# Fitting a Helical Minibinder to a Methionine-Rich Surface

A site that mixes greasy and polar groups requires a binder to cover the former without stranding the latter. On this bacterial glyoxalase/bleomycin resistance protein/dioxygenase, flexible methionines and aromatic rings lay beside exposed backbone and charged side chains.

Target sequence: MTVSEQPVVWFSIPVLDLGRAMDFYAAMLDITLKPMGMDGQNMAFFPAAKGQPSGALVADPGNHPSVAGTRVYLNGGEDLQACLDRATKAGGKVVIPKTEIGEGMGHFAHVLDSEGNVVGLYSPK

Starting 89-residue binder: SPTEQSLRTFKEILKEGDLIMISFLVARLEARVKRLVENPKSKASIERAIKFIERMLEIMKNAEEKFEANKKGLEKLLNMLKEKEKELQ

A model of the two together, with the target as the first chain:
């Protein structure tokens, strides 16, 4: 039996308005999210590569977007600056600009999304 | 329509064989169904939920064995909805 040693198997990003959030993340990450729900859509799935963790935007009662708490670092592509530029155009805010982690270790940034969460981005360049 | 889009998403995730994604989906549907049964807005809302779950089960008809627990979970939700439907008559 093979058991994954990776600590992340799924993530959820709480959102207040699913449509608004889908537009923001689709623009920032240049991806398509897949909305889902019974009698009104209340979640939208991020794309997943085979065998890799993925997640969803979730719009449940009692969810509360926050600048505090656990932070997910999302795939910023080859150069996350493109994500930051698209996020700004989509109404988000750069909280920490593109910052080198260490020599050859890539870059990160923090972005305030449309819902009030601060999420991370990572890119190798 | 939103309903057709949701069913397409479900079918795509099943086809890709993503057990974790399907399992989280069914768990969230359970929470939604419980809220609906507890506070049904109308008989029509219960009927729409029943039809949606029935369509999901039809999509799962020939699903891989690893999804059997999820199928049983949906069947449980369908029974909860059908019990509530009888009460609203």
């Amino acid at each position: 039996m093979t058991v994954s040693e990776q600590p992340v198997v799924w993530f959820s990003i709480p959102v207040l308005d699913l449509g608004r959030a889908m537009d923001f993340y689709a623009a920032m990450l240049d991806i398509t999210l897949k909305p889902m729900g019974m009698d009104g859509q209340n979640m939208a799935f991020f794309p997943a590569a085979k065998g890799q963790p993925s997640g969803a935007l979730v719009a449940d009662p009692g969810n509360h977007p926050s600048v505090a708490g656990t932070r997910v670092y999302l795939n910023g592509g080859e150069d996350l600056q493109a994500c930051l530029d698209r996020a700004t155009k989509a109404g988000g805010k750069v909280v920490i600009p593109k910052t080198e982690i260490g020599e050859g270790m890539g870059h990160f940034a923090h972005v305030l999304d449309s819902e009030g969460n601060v999420v991370g981005l990572y890119s190798p360049k | 329509s939103p309903t057709e889009q949701s069913l397409r998403t479900f079918k795509e995730i099943l086809k890709e064989g993503d057990l974790i994604m399907i399992s989280f989906l069914v768990a969230r549907l359970e929470a939604r169904v419980k809220r609906l049964v507890e506070n049904p807005k109308s008989k029509a809302s219960i009927e729409r939920a029943i039809k949606f779950i029935e369509r999901m089960l039809e999509i799962m008809k020939n699903a891989e064995e690893k999804f059997e627990a999820n199928k049983k979970g949906l069947e449980k939700l369908l029974n909860m909805l059908k019990e509530k439907e009888k009460e609203l008559q």

Nothing was measured experimentally; all structures and outcomes were computed predictions. Each variant was made from, and compared with, the best design so far, called the incumbent. Mutated residues always belonged to the binder.

## 1. Positions 32 and 45

The first variant had glutamine in place of both Arg32 and Ser45. Arg32 had packed against target Met38 and hydrogen-bonded to the backbone of Met38 and Asp39, while Ser45 grazed Asp39. As long as both mutations were included, the binder was predicted to underperform the incumbent badly. No reliable bound arrangement emerged, and this variant alone could not separate the mutations' effects.

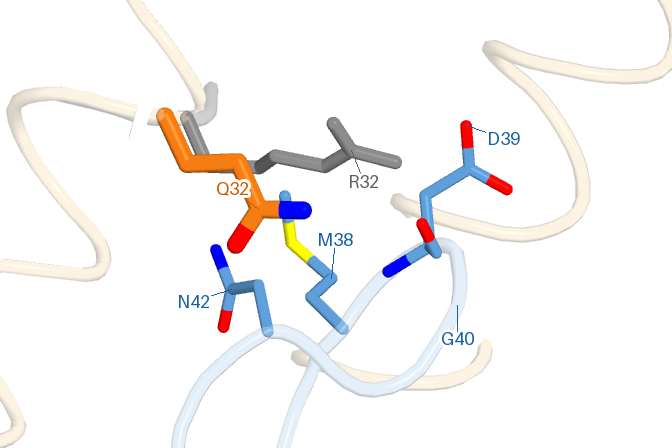
Glutamine (orange) in place of Arg32 (gray), with target Met38, Asp39, Gly40 and Asn42 in blue. Here and below, any dashes link polar atoms that lie close in one sampled model; the text goes by what most predictions agree on, which may be fewer bonds.

## 2. Positions 20 and 45

Threonine in place of Ile20, which had brushed target Val9 and Trp10, accompanied glutamine in place of Ser45, near target Asp39. Assessed computationally, the binder fell far short of the incumbent. Its placement was uncertain, and suspicion fell on the recurring Gln45.

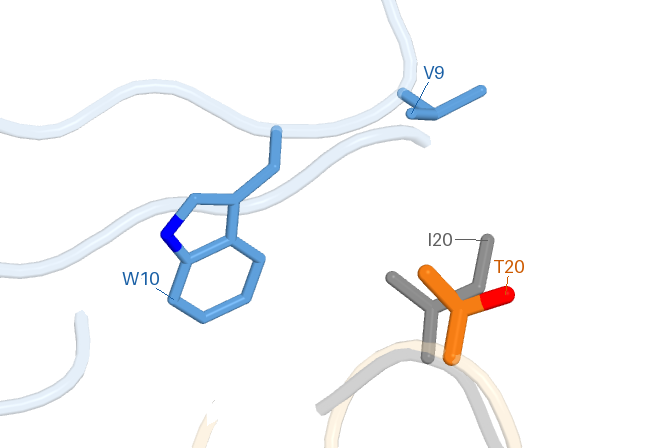
Threonine in place of Ile20, with target Val9 and Trp10.

## 3. Positions 6 and 33

Asparagine stood in place of Ser6, and tyrosine in place of Val33. Ser6 had touched target Met36 and hydrogen-bonded to the Gly37 backbone; Val33 had contacted target Met38. Afterward, the binder was expected to hold on far more loosely than the incumbent. It lacked a dependable pose, perhaps because either larger side chain crowded the target's loop.

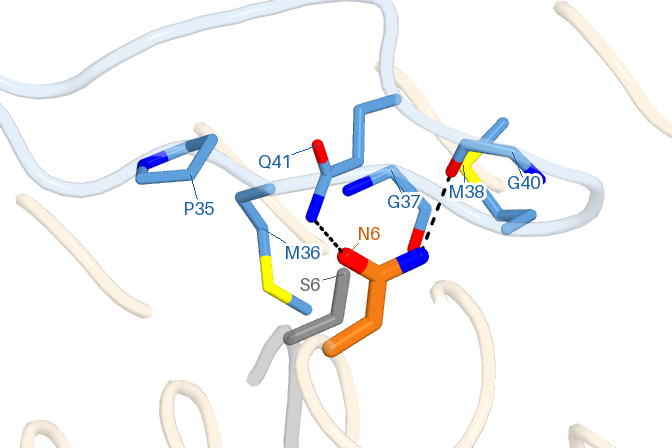
Asparagine in place of Ser6, with target Met36, Gly37 and Gln41.

## 4. Positions 13 and 16

This variant carried proline in place of Ile13, which had rested on target Phe45, and aspartate in place of Glu16, which had skimmed target Lys34. The modelled complex seemed much more loosely bound, with no trustworthy geometry. Proline lacks a backbone hydrogen-bond donor and may have disrupted the first helix.

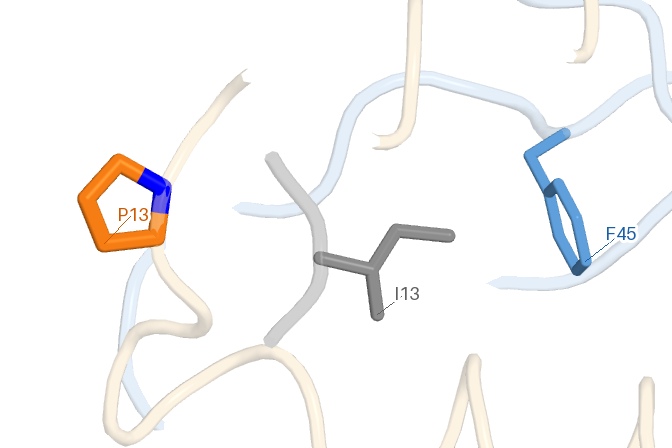
Proline in place of Ile13, overlaid on the incumbent's pose, with target Phe45.

## 5. Positions 6, 9 and 21

Glutamine in place of Ser6 came with isoleucine in place of Thr9 and tyrosine in place of Met21. Ser6 and Thr9 had hydrogen-bonded to the target backbone at Gly37 and Pro35, respectively; Met21 had covered target Trp10 and Phe45. Against the incumbent, the variant lost heavily on predicted affinity. Its contacts were unresolved, but lost hydroxyl bonds or crowding by tyrosine were plausible causes.

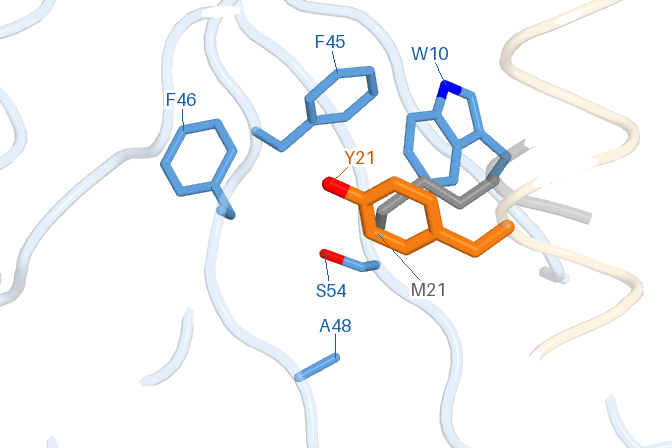
Tyrosine in place of Met21, with target Trp10, Phe45 and Ala48.

## 6. Positions 20 and 32

Threonine in place of Ile20, at the edge of target Trp10, was paired with glutamine in place of Arg32, which had bonded to the target's loop backbone. The variant behaved as an improved binder in the prediction and became the incumbent.

Thr20 now packed against target Trp10, and Gln32 stayed against target Met38 without arginine's hydrogen bonds. Smaller, neutral side chains may have settled more easily on these hydrophobic groups. Both mutations had fared badly alongside Gln45, which implicated that residue in the earlier losses.

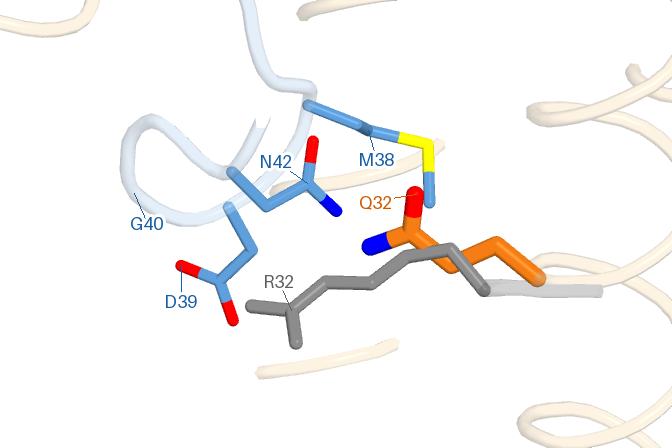
Glutamine in place of Arg32, with target Met38, Asp39 and Asn42.

## 7. Positions 24, 25 and 28

The second helix received tyrosine in place of Phe24, lysine in place of Leu25 and histidine in place of Arg28. On the target, Phe24 had contacted Trp10, Leu25 had contacted Met36, and Arg28 had lain across Met43 and Val58 while pairing with Asp60. With these mutations included, the binder was expected to trail the incumbent by far. No convincing complex formed, possibly because lysine brought charge into a hydrophobic patch.

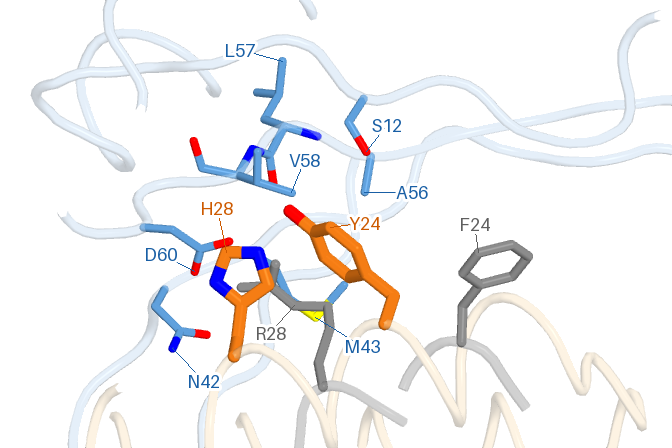
Tyrosine in place of Phe24 and histidine in place of Arg28, overlaid on the incumbent's pose, with target Met43, Val58 and Asp60.

## 8. Positions 9 and 18

Tryptophan went in place of both Thr9, nestled among target Lys34, Met36 and Phe45, and Asp18, a loop residue grazing target Ala48. On assessment, the modelled binder greatly underperformed the incumbent and could not be placed reliably. An indole ring was probably too bulky for threonine's niche.

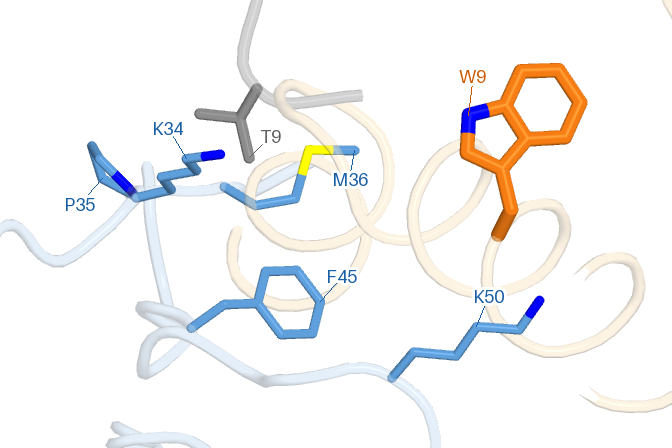
Tryptophan in place of Thr9, overlaid on the incumbent's pose, with target Lys34, Pro35, Met36 and Phe45.

## 9. Positions 12 and 49

Glutamine in place of Glu12 accompanied methionine in place of Ala49. Glu12 had formed a salt bridge with target Lys34, and Ala49 had abutted target Met38. After these mutations, the predicted grip was far looser than the incumbent's. The pose was doubtful; lost charge pairing or added bulk could have been responsible.

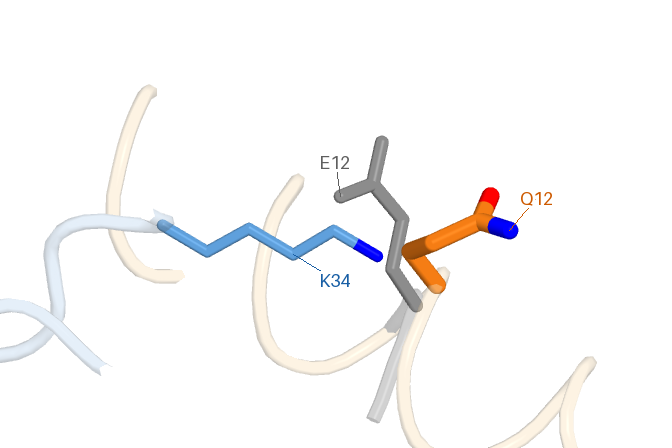
Glutamine in place of Glu12, with target Lys34.

## 10. Positions 13 and 29

Threonine stood in place of Ile13, which had contacted target Phe45, and isoleucine in place of Leu29, which had contacted target Met38. The computed complex seemed more loosely bound. Thr13 made no lasting contact, and Ile29 only skimmed target Met36 and Met38, suggesting that hydrophobic coverage had thinned at both positions.

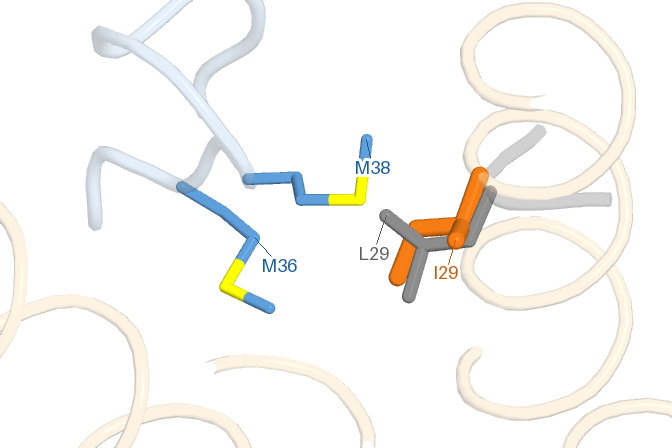
Isoleucine in place of Leu29, with target Met36 and Met38.

## 11. Positions 2 and 24

Leucine in place of Pro2 came with valine in place of Phe24. Pro2 had met target Gln41 through packing and a backbone hydrogen bond; Phe24 had leaned on target Trp10. The variant lost to the incumbent by a wide margin on predicted affinity. Its orientation was unsettled, though valine may have been too short to reach the tryptophan.

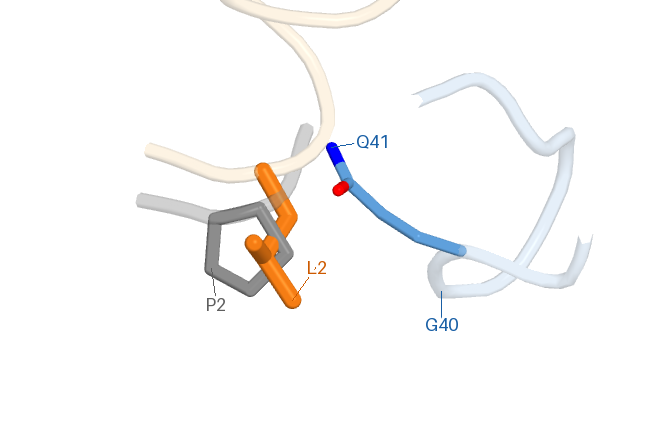
Leucine in place of Pro2, with target Gly40 and Gln41.

## 12. Positions 13 and 52

Methionine went in place of Ile13, the partner of target Phe45, and leucine in place of Phe52, which had spanned target Met36, Gly37 and Met38. The variant was modelled as a severely compromised binder without a credible pose. Leucine perhaps could not cover that stretch as a flat ring had.

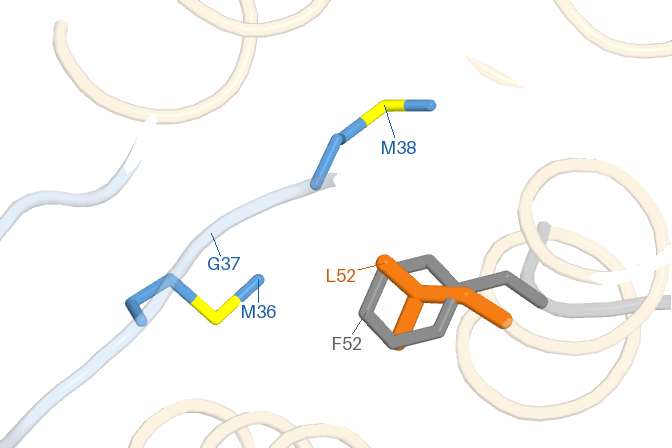
Leucine in place of Phe52, with target Met36, Gly37 and Met38.

## 13. Positions 13 and 25

Phenylalanine stood in place of both Ile13 and Leu25, which had touched target Phe45 and Met36, respectively. So long as it carried both rings, the binder was predicted to lag far behind the incumbent. No clear interface emerged. Because both positions stayed hydrophobic, shape was the likelier problem.

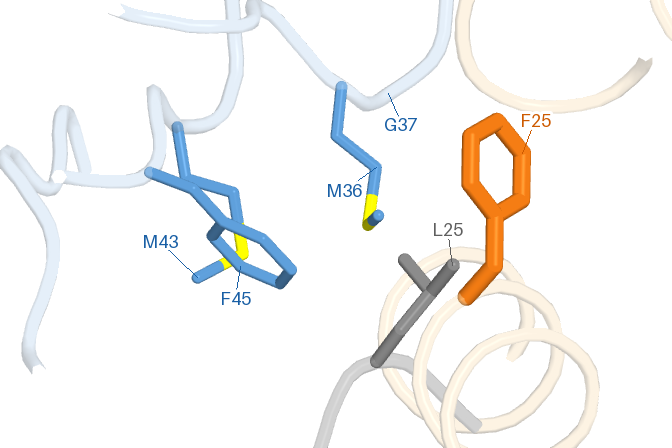
Phenylalanine in place of Leu25, with target Met36, Met43 and Phe45.

## 14. Positions 52 and 53

The third helix took tyrosine in place of Phe52 and aspartate in place of Ile53; both original residues had pressed against target Met38. Evaluated by prediction, the binder performed far below the incumbent, and its position was indeterminate. Burying a hydroxyl or carboxylate beside methionine was probably costly.

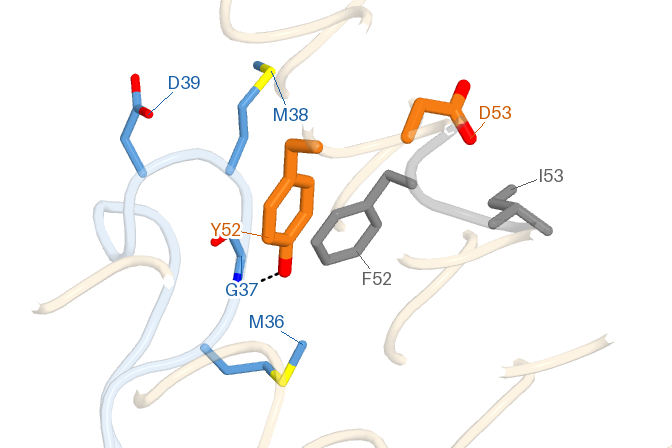
Tyrosine in place of Phe52 and aspartate in place of Ile53, with target Met36, Met38 and Asp39.

## 15. Positions 28 and 49

Asparagine in place of Arg28 accompanied glycine in place of Ala49. Arg28 had contacted target Met43 and Val58 and formed a salt bridge with Asp60; Ala49 had touched target Met38. Afterward, the binder was predicted to hold on more tightly than the incumbent, which it replaced.

Asn28 kept the Met43 contact, Gly49 scarcely reached Met38, and binder Ile53 lost its packing there. Binder Arg35 took over the bridge to target Asp60, suggesting that the shorter Asn28 had made room for it.

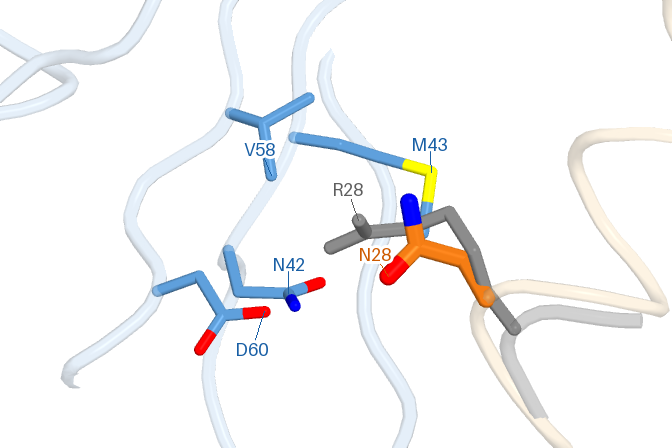
Asparagine in place of Arg28, with target Asn42, Met43, Val58 and Asp60.

## 16. Positions 18, 21 and 36

This variant had asparagine in place of Asp18, alanine in place of Met21 and valine in place of Leu36. Met21 had lain against target Trp10 and Phe45, while Asp18 and Leu36 grazed target Ala48 and Met38, respectively. Against the incumbent, the variant won on predicted affinity, and its mutations were kept. Each new residue retained the same partners, so the contacts did not explain the gain.

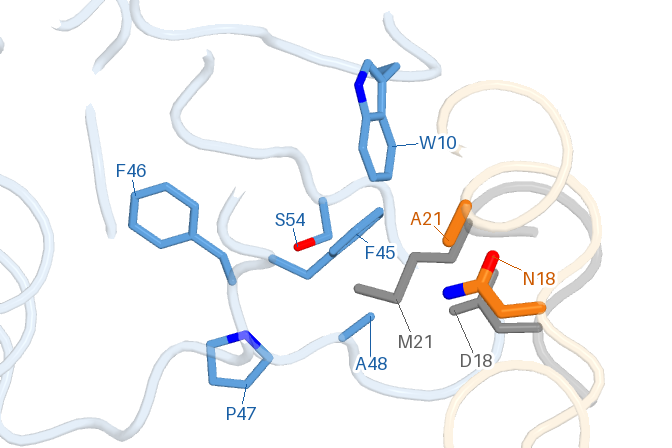
Alanine in place of Met21 and asparagine in place of Asp18, with target Trp10, Phe45 and Ala48.

## What the predictions favored

Variant 16 was the best overall, combining its mutations with those of variants 6 and 15. It had a confidently modelled interface and was predicted to bind far better than the starting design.

Final sequence: SPTEQSLRTFKEILKEGNLTAISFLVANLEAQVKRVVENPKSKASIERGIKFIERMLEIMKNAEEKFEANKKGLEKLLNMLKEKEKELQ

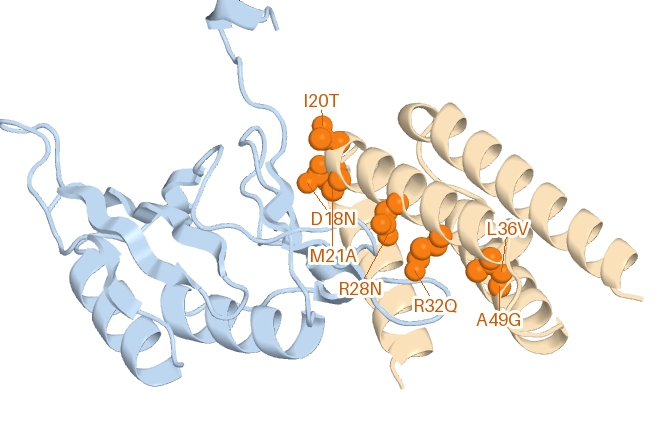
The final complex, with the target pale blue, the binder pale orange and side chains differing from the start as orange spheres.

The predictions favored a closely fitted hydrophobic center. Binder Ile13, Ala21 and Phe24 covered the target's Trp10 and Phe45 patch, while binder Leu25, Leu29, Val33, Phe52 and Met56 surrounded the stretch from target Met36 to Met38.

Around that center, they favored the small hydroxyl residues Ser6 and Thr9 for bonding to target backbone, with Pro2 and Gln5 meeting target Gln41. The binder's neutral amides Asn28 and Gln32 finished with hydrogen bonds to target Asn42 and the Met38 backbone, respectively. Complementary charges completed the rim: binder Glu12 and Glu16 faced target Lys34, Arg35 faced target Asp60, and Arg48 faced target Asp39.

Because mutations came in groups, individual warnings remained inferences. The predictions argued against glutamine at binder position 45, replacing Ile13, adding bulk at positions 6, 9, 33 or 49, shrinking Phe24 or Phe52, and placing charge at positions 25 or 53 beside the target's methionines.